# Design review: a minibinder against a Tsukamurella siderophore-interacting protein

Target sequence: RMLIDVAEHGHGPAIDWFRAARPGWRLLAAGPRSWYEPAADAARHVLAGDLAALPALARILEETPADVDVTVIAEVLDRSEIAYLPERPGTEVIALVGTGNGAAPSRLPEVLRTVDLPTDGYLWLAGEAADTRAAKKHVRALGWARDRADIVGYWRHDAEAWTKRFEAAG

Starting binder: QRLDPDAEEVLLLEIDEVRRVGAAIRLAVNPTRIFPVAAEALARYGDRPDTYVLTDEDYGAGVRIRDD

Structure prediction before any mutation:
């Protein structure tokens, strides 16, 4: 038996479906490894995400054993949004403010390279699909085992509009 | 947003219970079938109004899945 939690904020057909849902209705889901499966022997976790991942980051922090050394990289539009994350003593939180999230190119890949991330640790990262694909390629190039990283695309830009806006300007 | 038709190991989940827990809607679900490839699942269930296809956009909106 599994639990699915849906944050009830915002509007649209997706949240309307969940508000109307009742027993006997169904969901189709890609396999459970795409969500969160930390390596059992990893004493060091790096958790990274943007606003789309913030609810998942909060839940993961609540579920992470206190003896695990955790660094969180949260890319937000306003610093006050960091308060959504639960307080966790001894945890480093790196706030990236004003980038990513559809507003500007993400700084997550850049900053991820600056944190201590041993290959016997665990990485969880979620955000925009192209950024997460790039992060996967990078981690694989460093020789990481597949079961040490969960990297998930939570959303994607309109690729044509994004390219015209940012690549032409850069 | 549609599920990738080539995605593998797609679960069919049936809702057993729905309740509100704080700011979340919580669904208790049971896996009833595993499809080897998403195209088969989508052909059979993808257009039903009582069936929702979870995509990466849903996880971005705060959908989280865990064991009970």
């Amino acid at each position: 038996r599994m639990l699915i939690d849906v944050a009830e904020h915002g509007h649209g057909p997706a949240i309307d479906w969940f508000r109307a849902a009742r027993p006997g209705w169904r969901l189709l889901a890609a396999g459970p490894r795409s969500w969160y499966e930390p390596a059992a022997d990893a004493a060091r976790h790096v958790l990274a995400g943007d606003l789309a991942a913030l609810p998942a980051l909060a839940r993961i922090l609540e579920e992470t054993p206190a003896d695990v050394d955790v660094t969180v990289i949260a890319e937000v539009l306003d610093r006050s949004e960091i308060a959504y994350l639960p307080e966790r003593p001894g945890t480093e939180v790196i706030a990236l403010v004003g980038t990513g999230n559809g507003a500007a190119p993400s700084r997550l890949p850049e900053v991820l390279r600056t944190v201590d991330l041993p290959t016997d640790g665990y990485l969880w990262l979620a955000g925009e699909a192209a950024d997460t694909r790039a992060a996967k390629k990078h981690v694989r190039a460093l020789g990481w085992a597949r079961d040490r990283a969960d990297i998930v695309g939570y959303w994607r830009h309109d690729a044509e509009a994004w390219t015209k806006r940012f690549e032409a300007a850069g | 947003q549609r599920l990738d038709p080539d995605a593998e190991e797609v679960l069919l989940l049936e809702i057993d219970e729905v309740r509100r827990v704080g700011a979340a809607i919580r669904l208790a679900v049971n896996p009833t079938r595993i499809f080897p490839v998403a195209a088969e699942a989508l052909a059979r269930y993808g257009d039903r109004p009582d069936t929702y296809v979870l995509t990466d956009e849903d996880y971005g909106a705060g959908v989280r899945i865990r064991d009970d």

All structures and changes in binding described here come from computation, and none has been measured.

1. The first candidate makes two binder substitutions, I25E in strand 2 and D56R in helix 2. I25 pairs its backbone with target V6 and packs against target E8, F18 and R19, while D56 rests on target G153. Incorporating both is predicted to reduce affinity, so the starting design remains the parent. E25 keeps the backbone bond but trades its packing for a like charge near target E8, and R56 finds no lasting partner. Repulsion and lost packing are plausible causes.

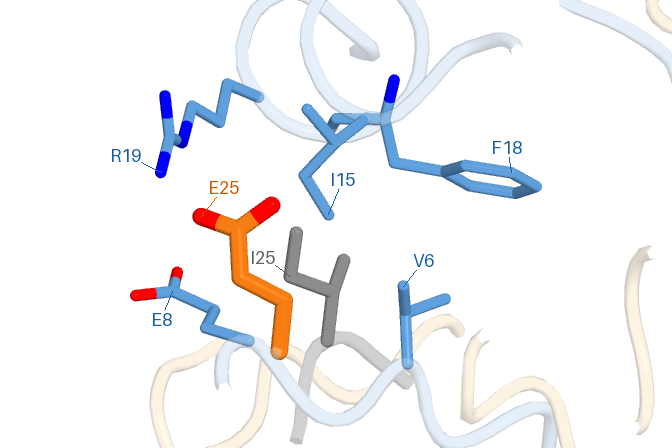
I25E beside target V6, E8, F18 and R19, with the old side chain gray, the new one orange and target residues blue. The close-ups each come from a single predicted structure, whose polar contacts are dashed; only those that persist from model to model count as bonds in the text.

2. L42A shortens a helix 1 leucine that only grazes target L28. With it applied, binding is presumably maintained, and the parent stays. A42 has no steady contact with the target, so the leucine probably contributes little there.

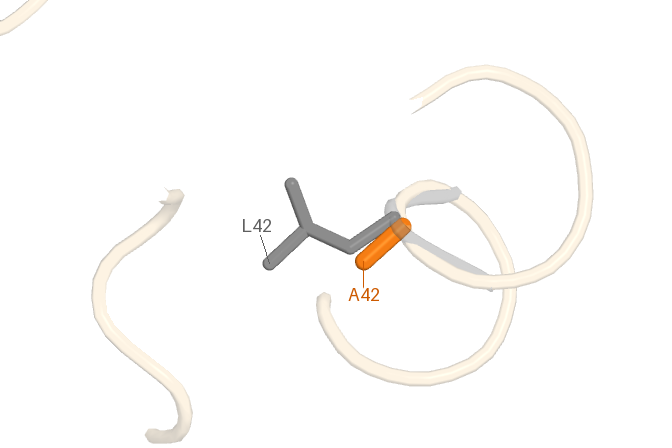
L42A, with the old binder laid onto the new pose and no target residue close enough to draw.

3. This candidate combines V10F, E17Y, L27S and Y45K. In strand 1, V10 packs on target L28 and E17 forms a salt bridge with target R1. Binder L27 pairs with target I4 and packs on target F18 and L27, and Y45 in helix 1 lies against target R26. The predicted effect on binding is negative, and the set is dropped. F10 shifts to target A30, Y17 loses the bridge, S27 no longer reaches target L27, and K45 disengages. Any of these changes could be responsible.

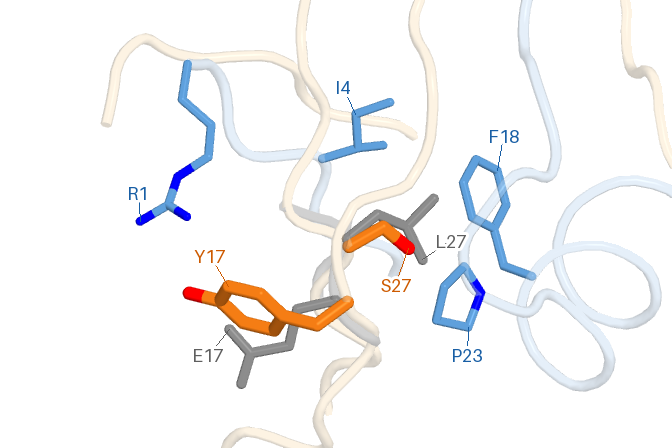
L27S and E17Y near target R1, I4, F18 and P23, with the old binder laid onto the new pose.

4. A23P and Y52P place prolines in two loops. A23 makes a backbone bond to target E8. Y52 packs on target A14, W17, F18 and L27 and bonds to the backbone of target R26 and L28. Incorporating the pair is expected to boost affinity, and this candidate becomes the parent. P23 keeps its bond and adds packing on target L51, L54, E81 and Y84. P52 retains target W17, L27 and L28 but loses the rest. New packing and stiffer loops may outweigh that loss, though neither proline is tested alone.

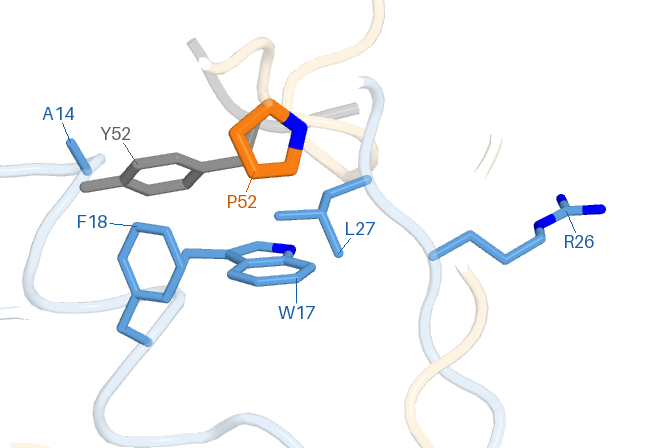
Y52P with target A14, W17, F18, R26 and L27.

5. Next come E9W, A24V, N30R and P49V. A24 in strand 2 packs on target D5 and Y84. The others touch lightly: E9 at target A29 to G31, N30 at target R1, and P49 at target W17. With all four applied, binding is presumably reduced, and none is kept. W9 spreads over target A29 to P32 and V24 adds target V6, while R30 and V49 lose touch. Binder L13, I15 and R26 each lose a packing contact, perhaps offsetting the gains.

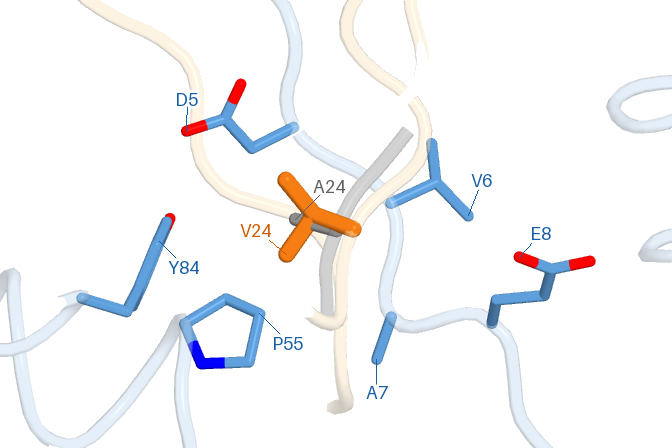
A24V among target D5, V6, E8, P55 and Y84.

6. L27I and R48K are both conservative. Binder L27 pairs with target I4 and packs on target F18, and loop residue R48 sits near the like charge of target R26. The computed effect is neutral, leaving the parent in place. I27 adds packing on target I4 and L27, and K48 has no steady contact. This hydrophobic patch seems to accept either isomer.

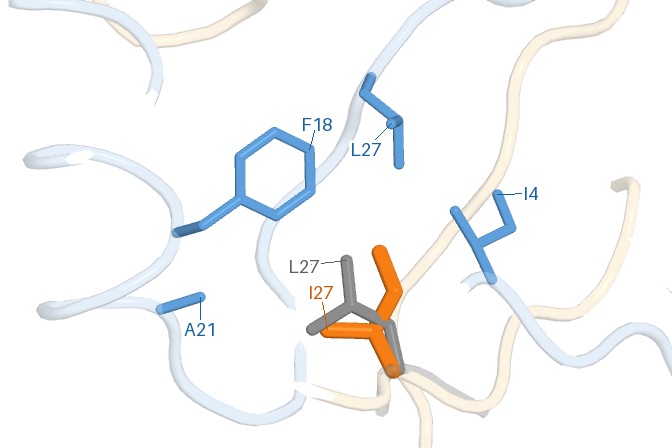
L27I with target I4, F18, A21 and L27.

7. L11Y alters a strand 1 residue whose backbone bonds to target A29. Incorporating it is not expected to alter affinity, and it is set aside. Y11 makes the same bond, which suggests that the main chain does the work here.

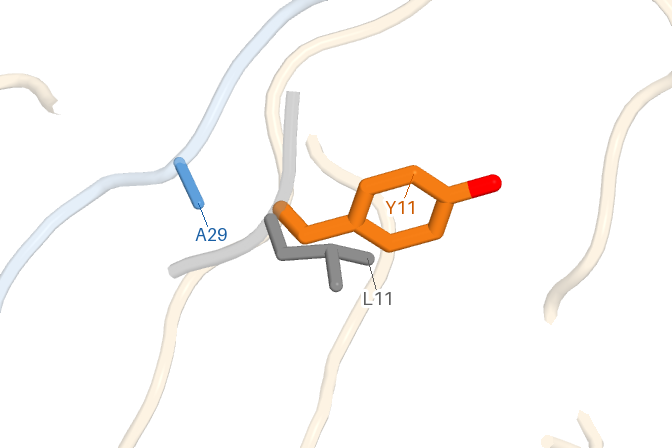
L11Y beside target A29.

8. L13M comes with Y59N. L13 in strand 1 pairs with target L27 and packs on it and on target A29, while Y59 in helix 2 has no steady contact in this parent. With both applied, binding is presumably maintained, and the parent stands. M13 keeps the leucine's contacts and reaches target M2, and N59 touches target A14. Methionine appears to be an adequate hydrophobic substitute.

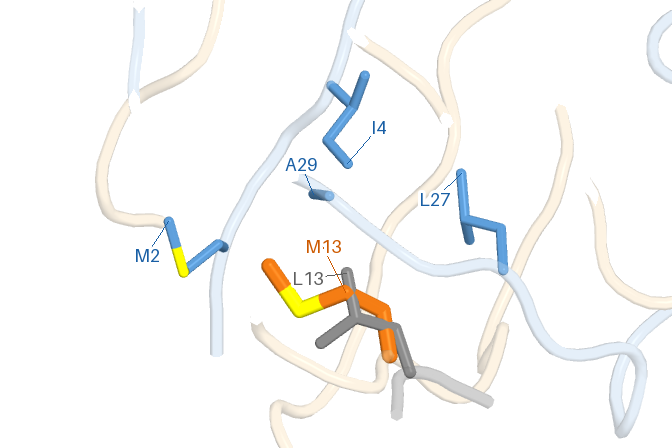
L13M with target M2, I4, L27 and A29.

9. D16E lengthens a strand 1 acid that forms a salt bridge with target R1. The predicted effect on binding is neutral, so D16 stays. E16 makes the same bridge, probably because the flexible arginine accommodates either length.

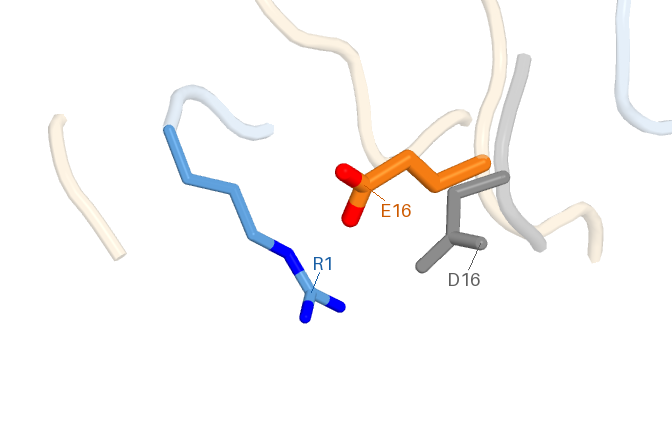
D16E beside target R1.

10. D50M and G62A change two loop residues. D50 brushes target W17 and R26, and G62 makes a backbone bond to target A7. Incorporating them is predicted to reduce affinity, and both are discarded. M50 only skims target W17, while A62 loses the bond and sits loosely by target D5 to A7 and P55. The loop may need a conformation that glycine adopts more easily, although D50M could also contribute.

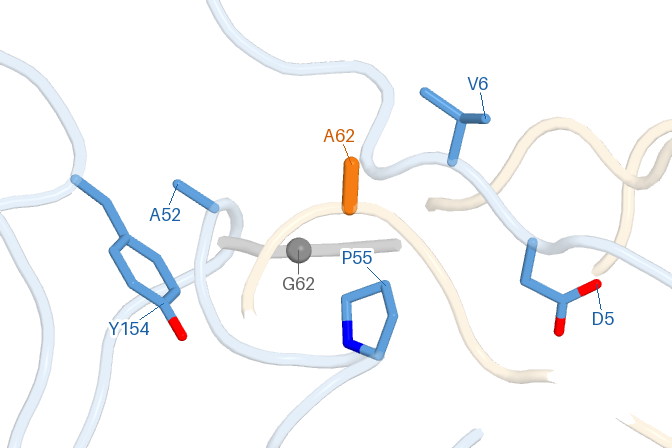
G62A near target D5, V6, A52, P55 and Y154.

11. R66T shortens a strand 3 residue that pairs with target L3 and packs against it. With it applied, binding is presumably enhanced, and the candidate becomes the parent. T66 keeps only the backbone bond, so its own contacts do not explain the gain. Elsewhere, binder Y59, G62 and V63 engage target W35, Y154 and V6, respectively, which may reflect better seating of the preceding segment.

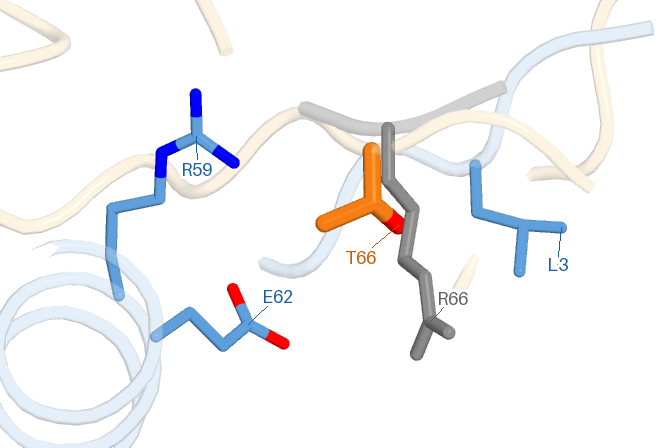
R66T with target L3, R59 and E62.

12. A28E puts an acid in strand 2, where the alanine packs on target R1. The computed effect is neutral, and the parent is retained. E28 bridges to target R1 and packs on target L3, but binder E17 and D68 lose their bridges to that arginine. The acids likely compete for one charge.

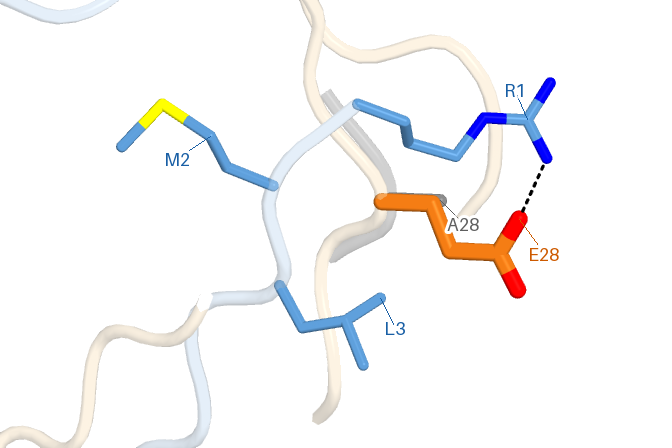
A28E with target R1, M2 and L3.

13. T66I replaces the threonine whose backbone pairs with target L3. Incorporating it is expected to reduce affinity, so T66 stays. I66 keeps the bond and adds packing on target L3, while binder G62 loses its bond to target Y154. Both side chains are beta-branched, so extra bulk or the missing hydroxyl may be the cost near target D5, R59 and E62.

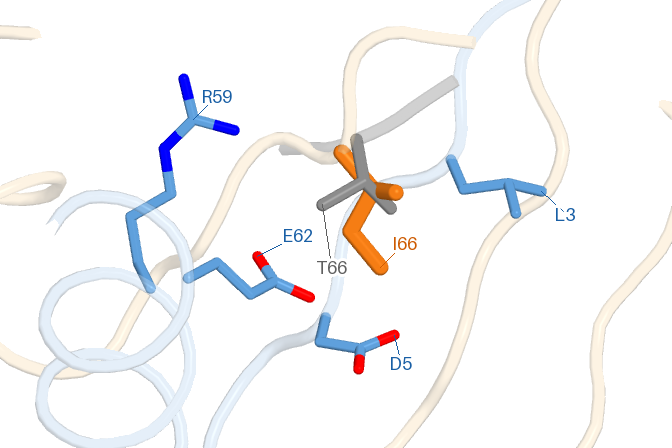
T66I with target L3, D5, R59 and E62.

14. This candidate carries V10Q, V21W, L54P and T66V. V10 packs on target L28 and A30, V21 on target Y84, and T66 pairs with target L3. Binder L54, in a loop, packs on target I4 and L27 and bonds to the backbone of target L28 and A30. With these applied, predicted binding is greatly reduced, and the parent stands. No reliable pose emerges, so new contacts cannot be read. Proline lacks an amide hydrogen and could disrupt the pairing at 54, but the other substitutions remain suspects.

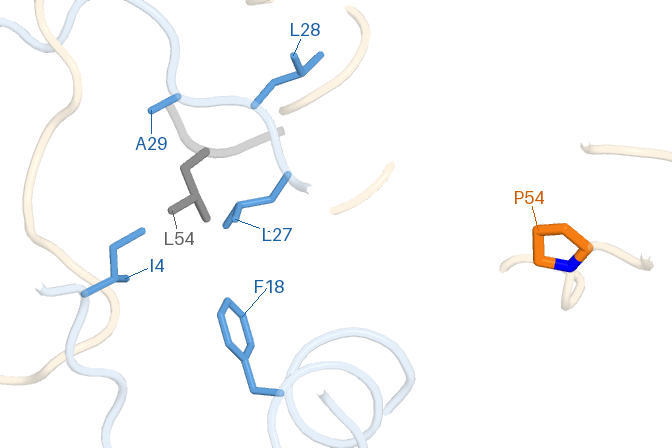
L54P with target I4, F18, L27, L28 and A29, the variant laid onto the parent's pose.

15. A24R accompanies A28E in strand 2, where the alanines touch target D5 and R1, respectively. The predicted effect is neutral, and neither is carried forward. R24 bridges to target E81 and packs on target V6 and Y84, and E28 again bridges to target R1 as binder E17 lets go. Binder V21 loses target Y84 and binder P23 loses target L54, so contacts seem to be exchanged with little net gain.

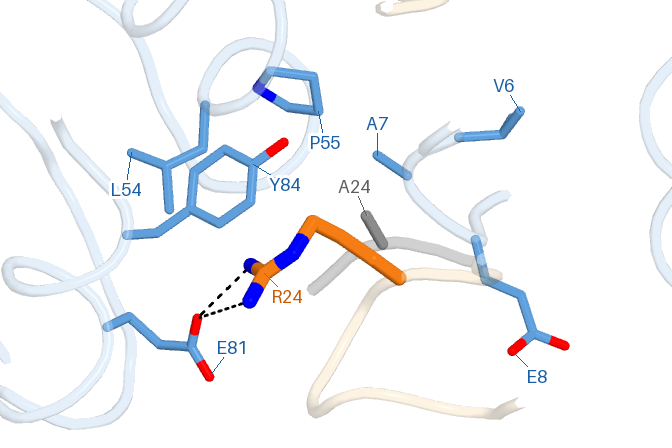
A24R among target V6, E8, L54, P55, E81 and Y84.

16. P5G, E14P, P23A and Y59F come together. P5 has no steady contact, E14 in strand 1 packs on target G24 and R26, and binder P23 packs on target L51, L54 and Y84. Y59 now bonds to the backbone of target A30 and packs on target P32 and W35. Incorporating the set is predicted to reduce affinity sharply, and it is dropped. G5 stays clear, P14 barely meets the target, A23 packs only on target E81, and F59 disengages. Proline may distort strand 1, compounding the other losses.

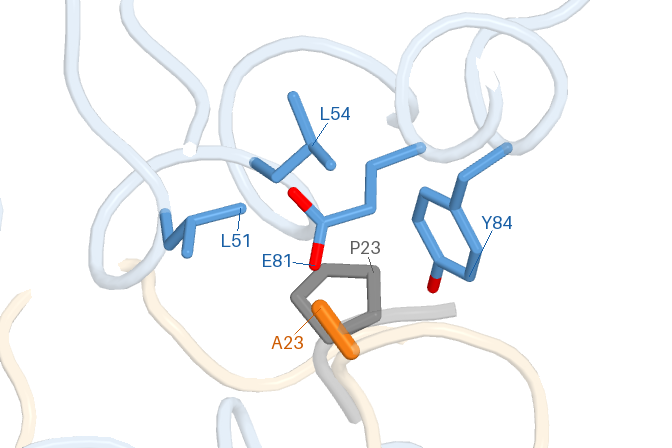
P23A with target L51, L54, E81 and Y84.

17. The substitutions are D6E, V10F, D16T and P52I. D6 makes no steady contact, V10 packs on target L28 and A30, D16 bridges to target R1, and P52 packs on target W17 and L27. With these applied, binding is presumably reduced, and the parent stays. E6 remains free, F10 adds target A29, and I52 recovers the former tyrosine's contacts, but T16 loses the bridge. That loss or a looser loop may outweigh the extra packing.

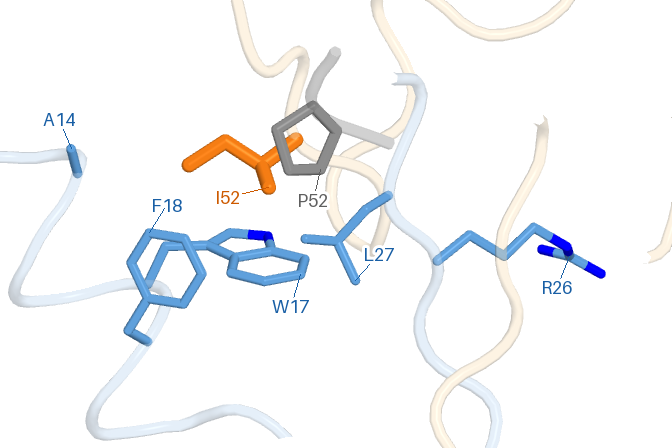
P52I with target A14, W17, F18, R26 and L27.

18. A28E returns with P31E, A39R and T66H. A28 packs on target R1, P31 grazes target M2, A39 in helix 1 has no steady contact, and T66 pairs with target L3. The computed effect on binding is positive, making this the parent. H66 packs on target L3 and D5 and hydrogen-bonds to the latter. E28 takes over the bridge to target R1 from binder E17, while E31 and R39 add no direct contact. Since A28E alone is predicted to be neutral, histidine is a plausible contributor, but it is not isolated.

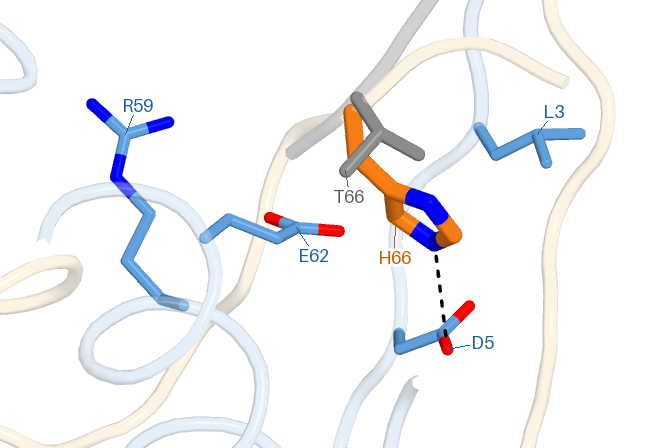
T66H with target L3, D5, R59 and E62.

19. R20Q is paired with E57W. R20 in strand 1 bridges to target E8, and E57 in helix 2 has no steady contact. Incorporating both is expected to reduce affinity greatly, and neither is kept. Q20 offers target E8 only a hydrogen bond, and W57 skims target P32 and Y154, while binder Y59 loses target A30 and R33. The lost charge pair and a disturbed helix 2 are both possible causes.

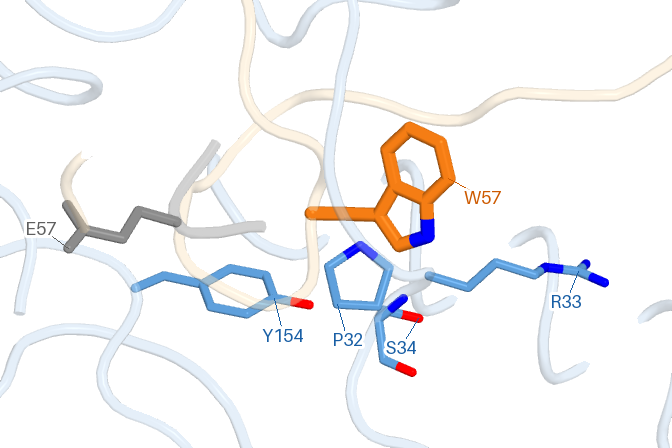
E57W near target P32, R33, S34 and Y154, with the old binder laid onto the new pose.

Candidate 18 is the best design overall. It differs from the start by A23P, A28E, P31E, A39R, Y52P and R66H, and is predicted to bind far better, with a confidently modelled interface.

Final binder: QRLDPDAEEVLLLEIDEVRRVGPAIRLEVNETRIFPVAREALARYGDRPDTPVLTDEDYGAGVRIHDD

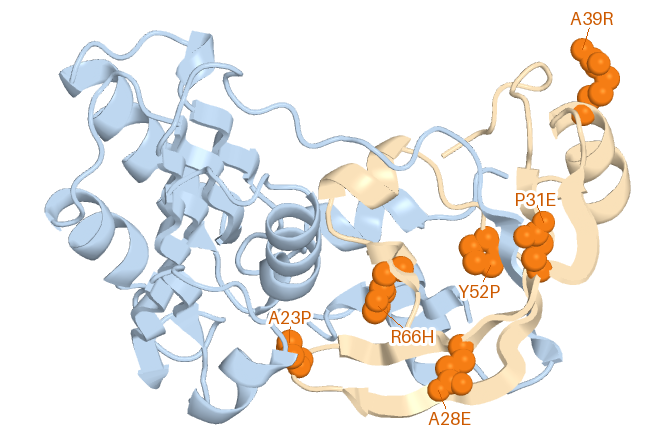
The final complex, with the target pale blue, the binder pale orange and side chains that differ from the start as orange spheres.

The predictions favor a binder that pairs backbone with two stretches of this target. Binder strands 2 and 3 engage target R1 to E8, while strand 1 and the loop at 52 to 54 engage target G24 to A30. Hydrophobic side chains at binder 13, 15, 25, 27 and 54 cover the surface around target I4, W17, F18 and L27, with methionine tolerated at 13 and isoleucine at 27. Prolines at binder 23 and 52 are favored as a pair.

Among polar positions, the models favor arginine at binder 20 facing target E8, either acid at 16 facing target R1, and threonine or histidine at 66 near target D5. Glycine at 62 and tyrosine at 59 are worth retaining, although 59 accepts asparagine in an earlier parent.

The predictions argue against isoleucine at binder 66 and, less directly because the substitutions come in groups, against an acid at 25, proline at 14 or 54, and tryptophan at 57. Another acid near target R1 offers little by itself, and added contacts do not reliably improve predicted binding.